# Fitting an antibody to a bacterial NADH dehydrogenase

This site on a bacterial NADH dehydrogenase mixes oily side chains with polar and charged ones across helices, strands and loops. An antibody must cover the oily patches while compensating any polar groups it takes away from water.

Target sequence: MDRQSIIKQFEPVKDNLLNILHALQNSNPENYLSVDDLKLVSHYLNITYSSVYGVVKYYSMFSLKPRGKYVIRICKSPMCHMIGNKEIIDGLKETGYKLGETSGDKLFSVEETECLGRCAKAPALMINDKTYTALDRKKLKELIQSIKLNEQNTK

Starting antibody Fv: VH: EVQLVESGGGLVQPGGSLRLSCAASGFTSGIYRMNWVRQAPGKGLEWVSYIRASRNNAYYADSVKGRFTISRDNAKNSLYLQMNSLRAEDTAVYYCARQSFFFHGGFIRFKIDYWGQGTLVTVSS VL: DIVMTQSPLSLPVTPGEPASISCRSSQSLDYPFVVSELDWYLQKPGQSPQLLIYLDSKRFSGVPDRFSGSGSGTDFTLKISRVEAEDVGVYYCMQDGLGYTFGQGTRLEIK

All structures and binding effects described here are computed, not measured in a laboratory. Numbering is sequential along each chain. Each trial is compared with the reference, the best design so far, and a swap is carried forward only where stated.

## Heavy-chain phenylalanine 101 to tyrosine

What does adding a hydroxyl to this CDR-H3 ring do?

Result: The modelled interface deteriorates sharply. Phenylalanine lies against target Phe10, Asn19 and His22, whereas the tyrosine variant cannot be placed reliably. The hydroxyl may be too bulky or too polar here.

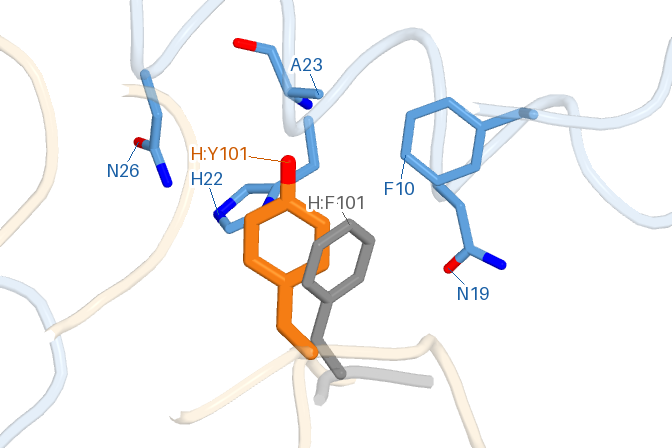
Heavy-chain phenylalanine 101 (gray) to tyrosine (orange), with target Phe10, Asn19 and His22 in blue. Throughout, dashed lines are the polar contacts of just the one model drawn; the text follows the consensus of the predictions, so the two can differ.

## Heavy-chain isoleucine 108 to asparagine

How does an amide fare at this CDR-H3 position?

Result: The variant is a far poorer predicted binder. Isoleucine rests on target His22, and asparagine leaves the binding arrangement uncertain, suggesting that nonpolar cover for the histidine matters.

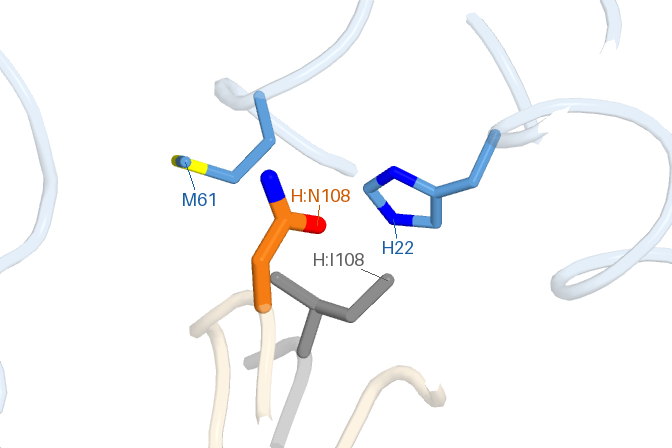
Heavy-chain isoleucine 108 to asparagine, with target His22 and Met61.

## Heavy-chain arginine 109 to tyrosine

What happens when CDR-H3 trades a charge for a ring?

Result: The modelled interaction gets much weaker. Both residues only graze target Leu116. Heavy-chain Ser54 gains a backbone hydrogen bond to target Asn26, but heavy-chain Phe107 leaves target Glu114, so arginine may help shape its loop.

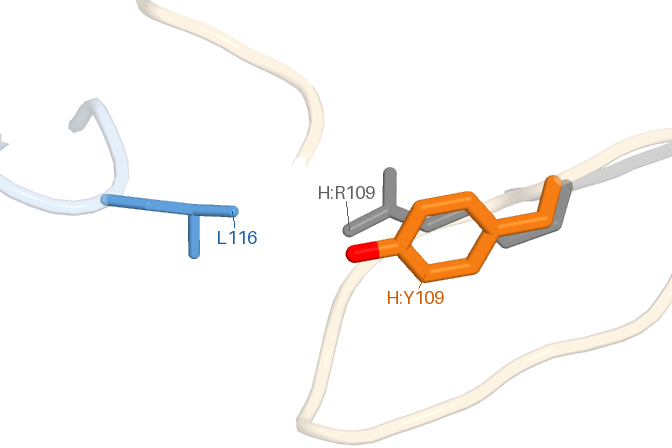
Heavy-chain arginine 109 to tyrosine, with target Leu116.

## Light-chain phenylalanine 33 to leucine

How does a smaller oily group compare in CDR-L1?

Result: The swap is predicted to diminish binding. Phenylalanine nestles against target Ile74, Cys75, Thr113, Ala124, Leu125 and Met126. Leucine finds no lasting contact, and light-chain Pro32 loses its backbone hydrogen bond to target Leu116. These strands seem to require shape as well as oiliness.

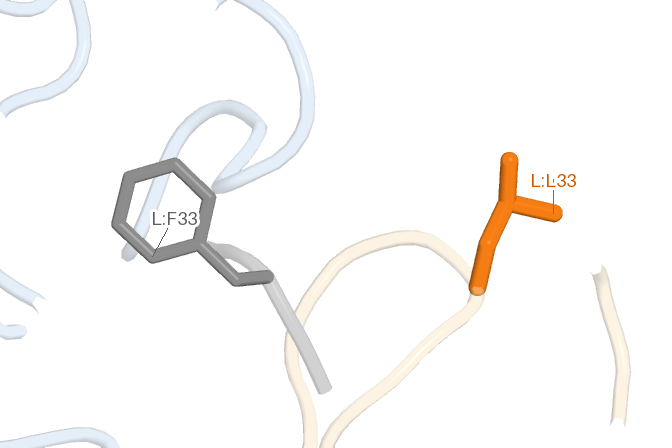
Light-chain phenylalanine 33 to leucine, with the old binder overlaid on the new pose.

## Heavy-chain arginine 52 to lysine

Are these positive residues interchangeable in CDR-H2?

Result: The modelled interaction gets weaker. Arginine forms a salt bridge with target Asp129, hydrogen-bonds to Asn26 and leans on Asn128. Lysine hardly reaches Asn26 and Asp129, probably because its amine cannot replace arginine's broad, flat tip.

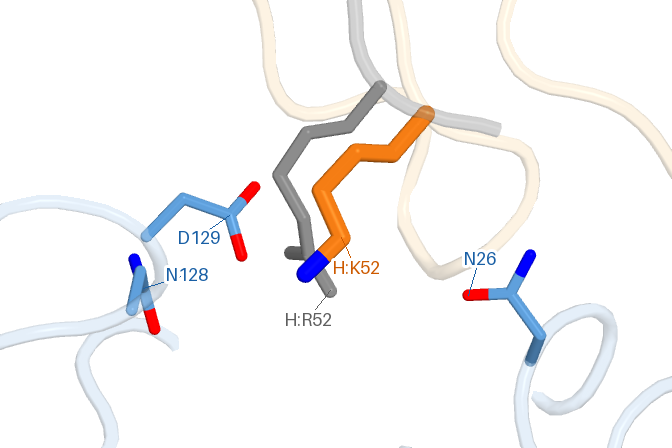
Heavy-chain arginine 52 to lysine, with target Asn26, Asn128 and Asp129.

## Light-chain leucine 98 to asparagine

What follows from making this CDR-L3 residue polar?

Result: Predicted binding is essentially unchanged. Leucine sits against target Thr131, while asparagine only skims Thr131 and Thr133, so that packing appears dispensable.

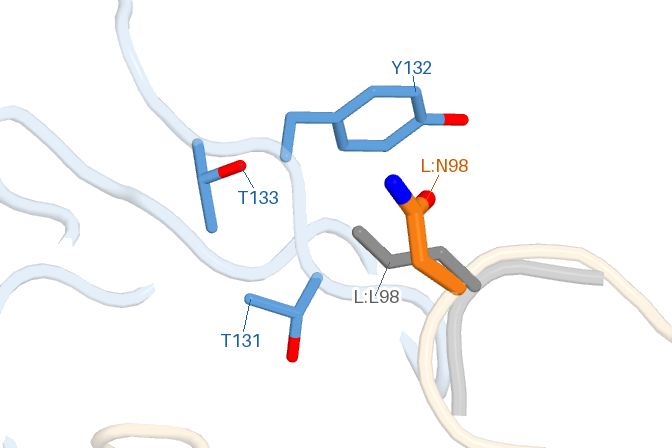
Light-chain leucine 98 to asparagine, with target Thr131, Tyr132 and Thr133.

## Heavy-chain glycine 30 to serine

What does a small side chain do here in CDR-H1?

Result: The modelled interaction stays about as strong. Either residue merely brushes target Met1. Heavy-chain Ser54 loses its hydrogen bond to target Asn26, and heavy-chain Arg55 its packing against target Lys69, without evident cost.

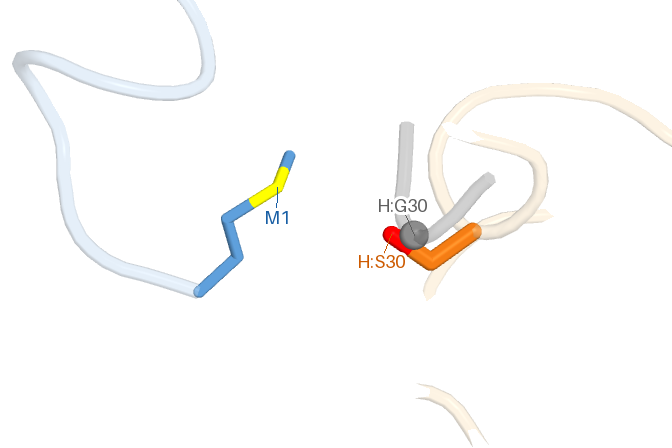
Heavy-chain glycine 30 to serine, with target Met1.

## Light-chain serine 28 to aspartate

How does an added negative charge in CDR-L1 fare?

Result: The variant is a poorer predicted binder. Aspartate turns a glancing contact with target Lys121 into a salt bridge. However, light-chain Pro32 loses its backbone bond to target Leu116, and heavy-chain Phe107 leaves target Glu114. These losses may outweigh the new charge pair.

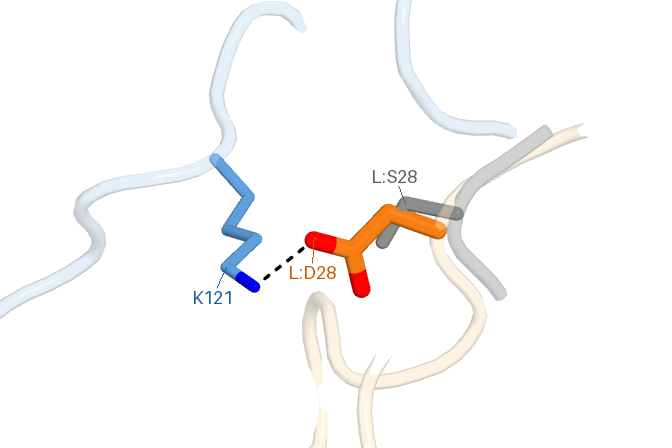
Light-chain serine 28 to aspartate, with target Lys121 and the old binder overlaid on the new pose.

## Heavy-chain phenylalanine 101 to threonine

What if this CDR-H3 residue becomes small and polar?

Result: The swap is predicted to diminish binding greatly. Threonine hydrogen-bonds to target Asn19 but gives up the ring's packing, and CDR-H2 contacts with target Asn26, Pro29 and Lys69 are lost. Taken with tyrosine, this suggests a need for a large, fully nonpolar group.

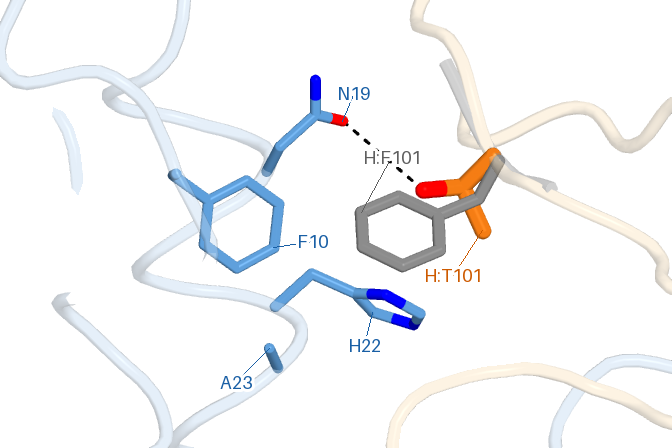
Heavy-chain phenylalanine 101 to threonine, with target Phe10, Asn19 and His22.

## Heavy-chain tyrosine 50 to phenylalanine

What does removing this CDR-H2 hydroxyl do?

Result: The modelled interface deteriorates severely, leaving no dependable pose. Tyrosine has no stable target contact in the reference, so its contacts do not explain the loss.

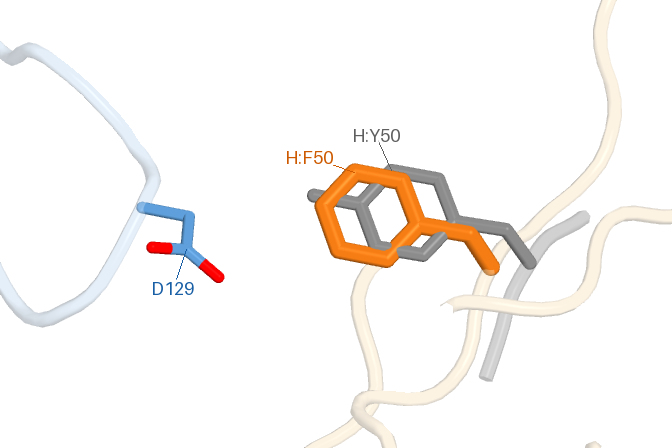
Heavy-chain tyrosine 50 to phenylalanine, with target Asp129.

## Light-chain tyrosine 31 to serine

What if CDR-L1 keeps a hydroxyl here without the ring?

Result: The modelled interaction gets far weaker. Tyrosine only grazes target Lys121 and Thr133, and serine Arg118. Yet light-chain Pro32 and Phe33 lose contact with target Ala124 and Met126 respectively, so the ring may brace its neighbours.

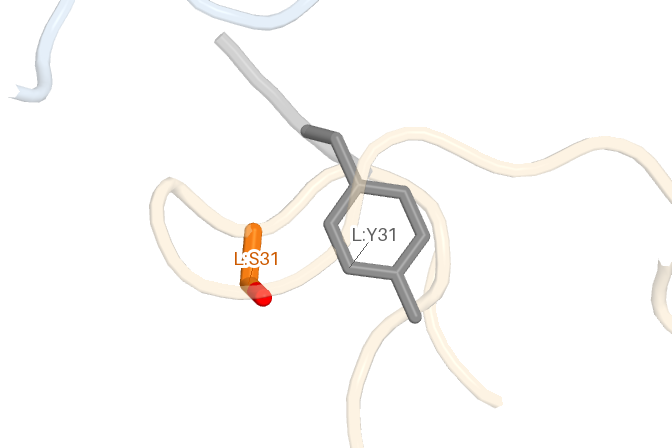
Light-chain tyrosine 31 to serine, with the old binder overlaid on the new pose.

## Heavy-chain serine 54 to lysine

How does a long, charged residue fare at this CDR-H2 position?

Result: The variant is a much poorer predicted binder. Serine touches target Asn26 and hydrogen-bonds to its backbone. With lysine no reliable pose emerges, perhaps because its length or charge cannot be accommodated.

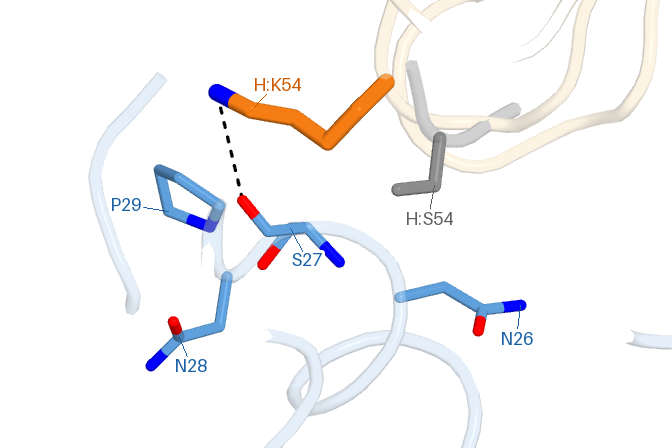
Heavy-chain serine 54 to lysine, with target Asn26, Ser27, Asn28 and Pro29.

## Heavy-chain serine 54 to alanine

How does a methyl group fare in the same place?

Result: The modelled interface improves, and this variant becomes the reference. Alanine still touches target Asn26, without the hydrogen bond. Among several gains and losses elsewhere, heavy-chain Arg55 bonds to the backbone of target Arg67, and heavy-chain Ile31 trades target Gln9 for Ala23. Smallness seems to matter more here than the hydroxyl.

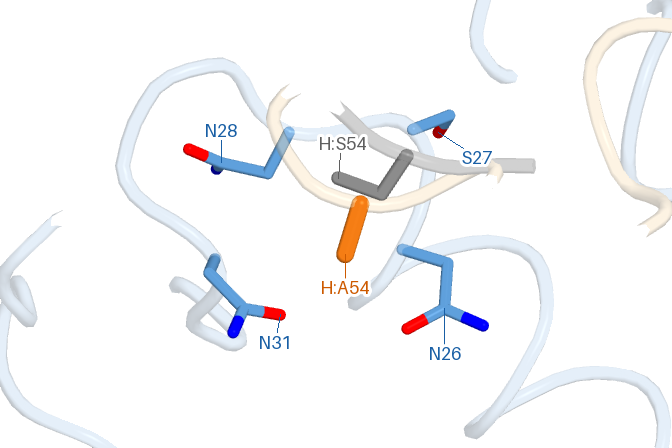
Heavy-chain serine 54 to alanine, with target Asn26, Ser27, Asn28 and Asn31.

## Light-chain phenylalanine 33 to proline

What does constraining the CDR-L1 backbone here do?

Result: The swap is predicted to diminish binding sharply. The ring's contacts with the target strands vanish, and proline makes no steady replacements. Like leucine, it probably cannot fill the patch, and it may also distort the loop.

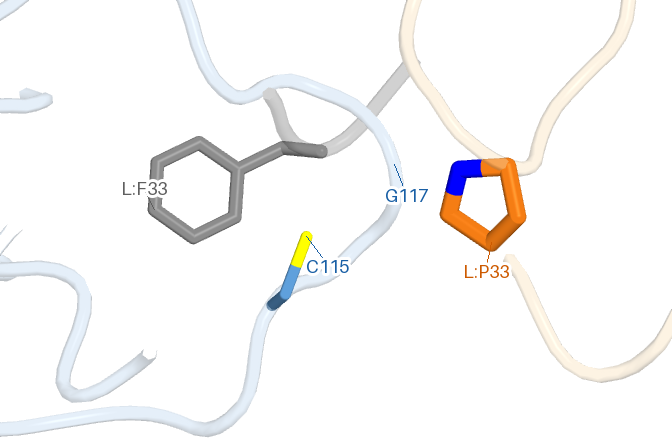
Light-chain phenylalanine 33 to proline, with target Cys115 and Gly117 and the old binder overlaid on the new pose.

## Heavy-chain threonine 28 to isoleucine

What if this branched CDR-H1 residue becomes larger and nonpolar?

Result: The modelled interaction gets stronger, and the swap joins alanine 54 in the reference. Threonine touches and hydrogen-bonds to target Gln9. Isoleucine spreads over target Met1, Ser5, Ile6 and Gln9 while bonding to Gln9 through its own backbone. The wider packing probably explains the gain.

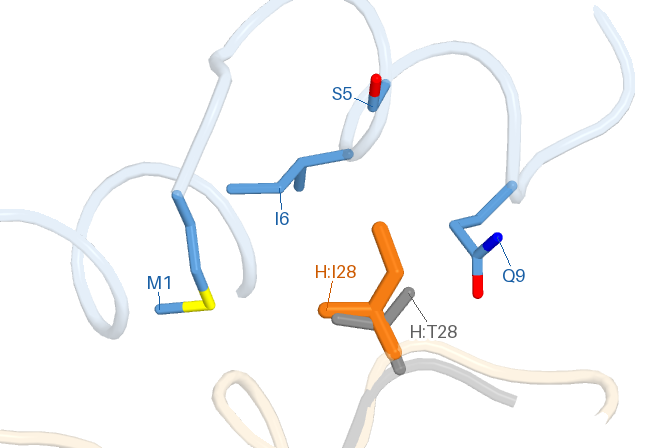
Heavy-chain threonine 28 to isoleucine, with target Met1, Ser5, Ile6 and Gln9.

## Heavy-chain asparagine 57 to isoleucine

What happens when hydrocarbon replaces this CDR-H2 amide?

Result: The swap is predicted to boost binding and is kept. Asparagine only skims target Lys69, Tyr70 and Asn128, whereas isoleucine settles against Lys69 and Tyr70, plausibly using the lysine's carbon chain and the tyrosine's ring. Heavy-chain Tyr50 also gains a hydrogen bond to target Asp129.

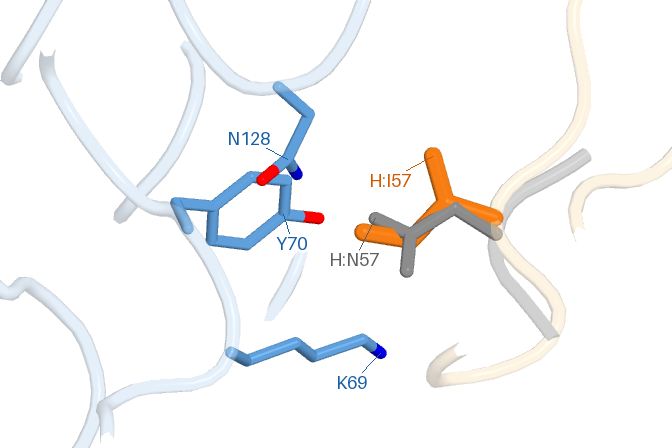
Heavy-chain asparagine 57 to isoleucine, with target Lys69, Tyr70 and Asn128.

## What this target wants from a binder

The best design carries three heavy-chain swaps: serine 54 to alanine, threonine 28 to isoleucine and asparagine 57 to isoleucine. It is a far better predicted binder than the start, with a confidently modelled interface.

Final antibody Fv: VH: EVQLVESGGGLVQPGGSLRLSCAASGFISGIYRMNWVRQAPGKGLEWVSYIRAARNIAYYADSVKGRFTISRDNAKNSLYLQMNSLRAEDTAVYYCARQSFFFHGGFIRFKIDYWGQGTLVTVSS VL: DIVMTQSPLSLPVTPGEPASISCRSSQSLDYPFVVSELDWYLQKPGQSPQLLIYLDSKRFSGVPDRFSGSGSGTDFTLKISRVEAEDVGVYYCMQDGLGYTFGQGTRLEIK

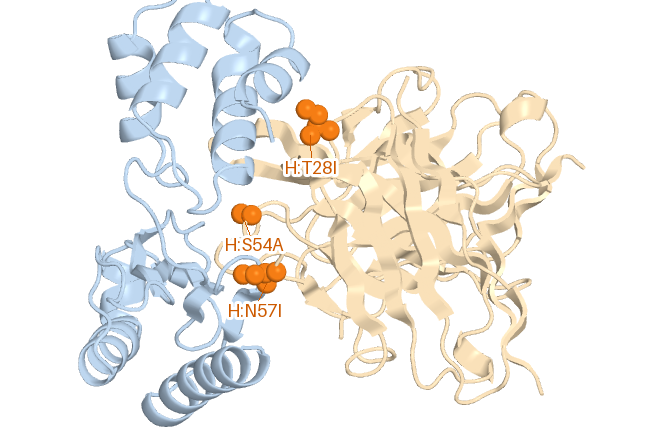
The final complex, with the target pale blue, the binder pale orange and the changed side chains as orange spheres.

The predictions favor phenylalanine at heavy-chain 101, against the target helices, and at light-chain 33, against the strands. They favor isoleucine at heavy-chain 28, 57 and 108, covering the target's N-terminal residues, Lys69 and Tyr70, and His22 respectively. Target Asp129 is well served by heavy-chain Arg52 and Tyr50, while heavy-chain 54 does best small and nonpolar.

They argue against shrinking either phenylalanine, adding polarity at heavy-chain 101 or 108, and accepting a new salt bridge or hydrogen bond at the cost of existing packing. They also favor keeping heavy-chain Arg109 and light-chain Tyr31, which hardly touch the target but may support the residues that do.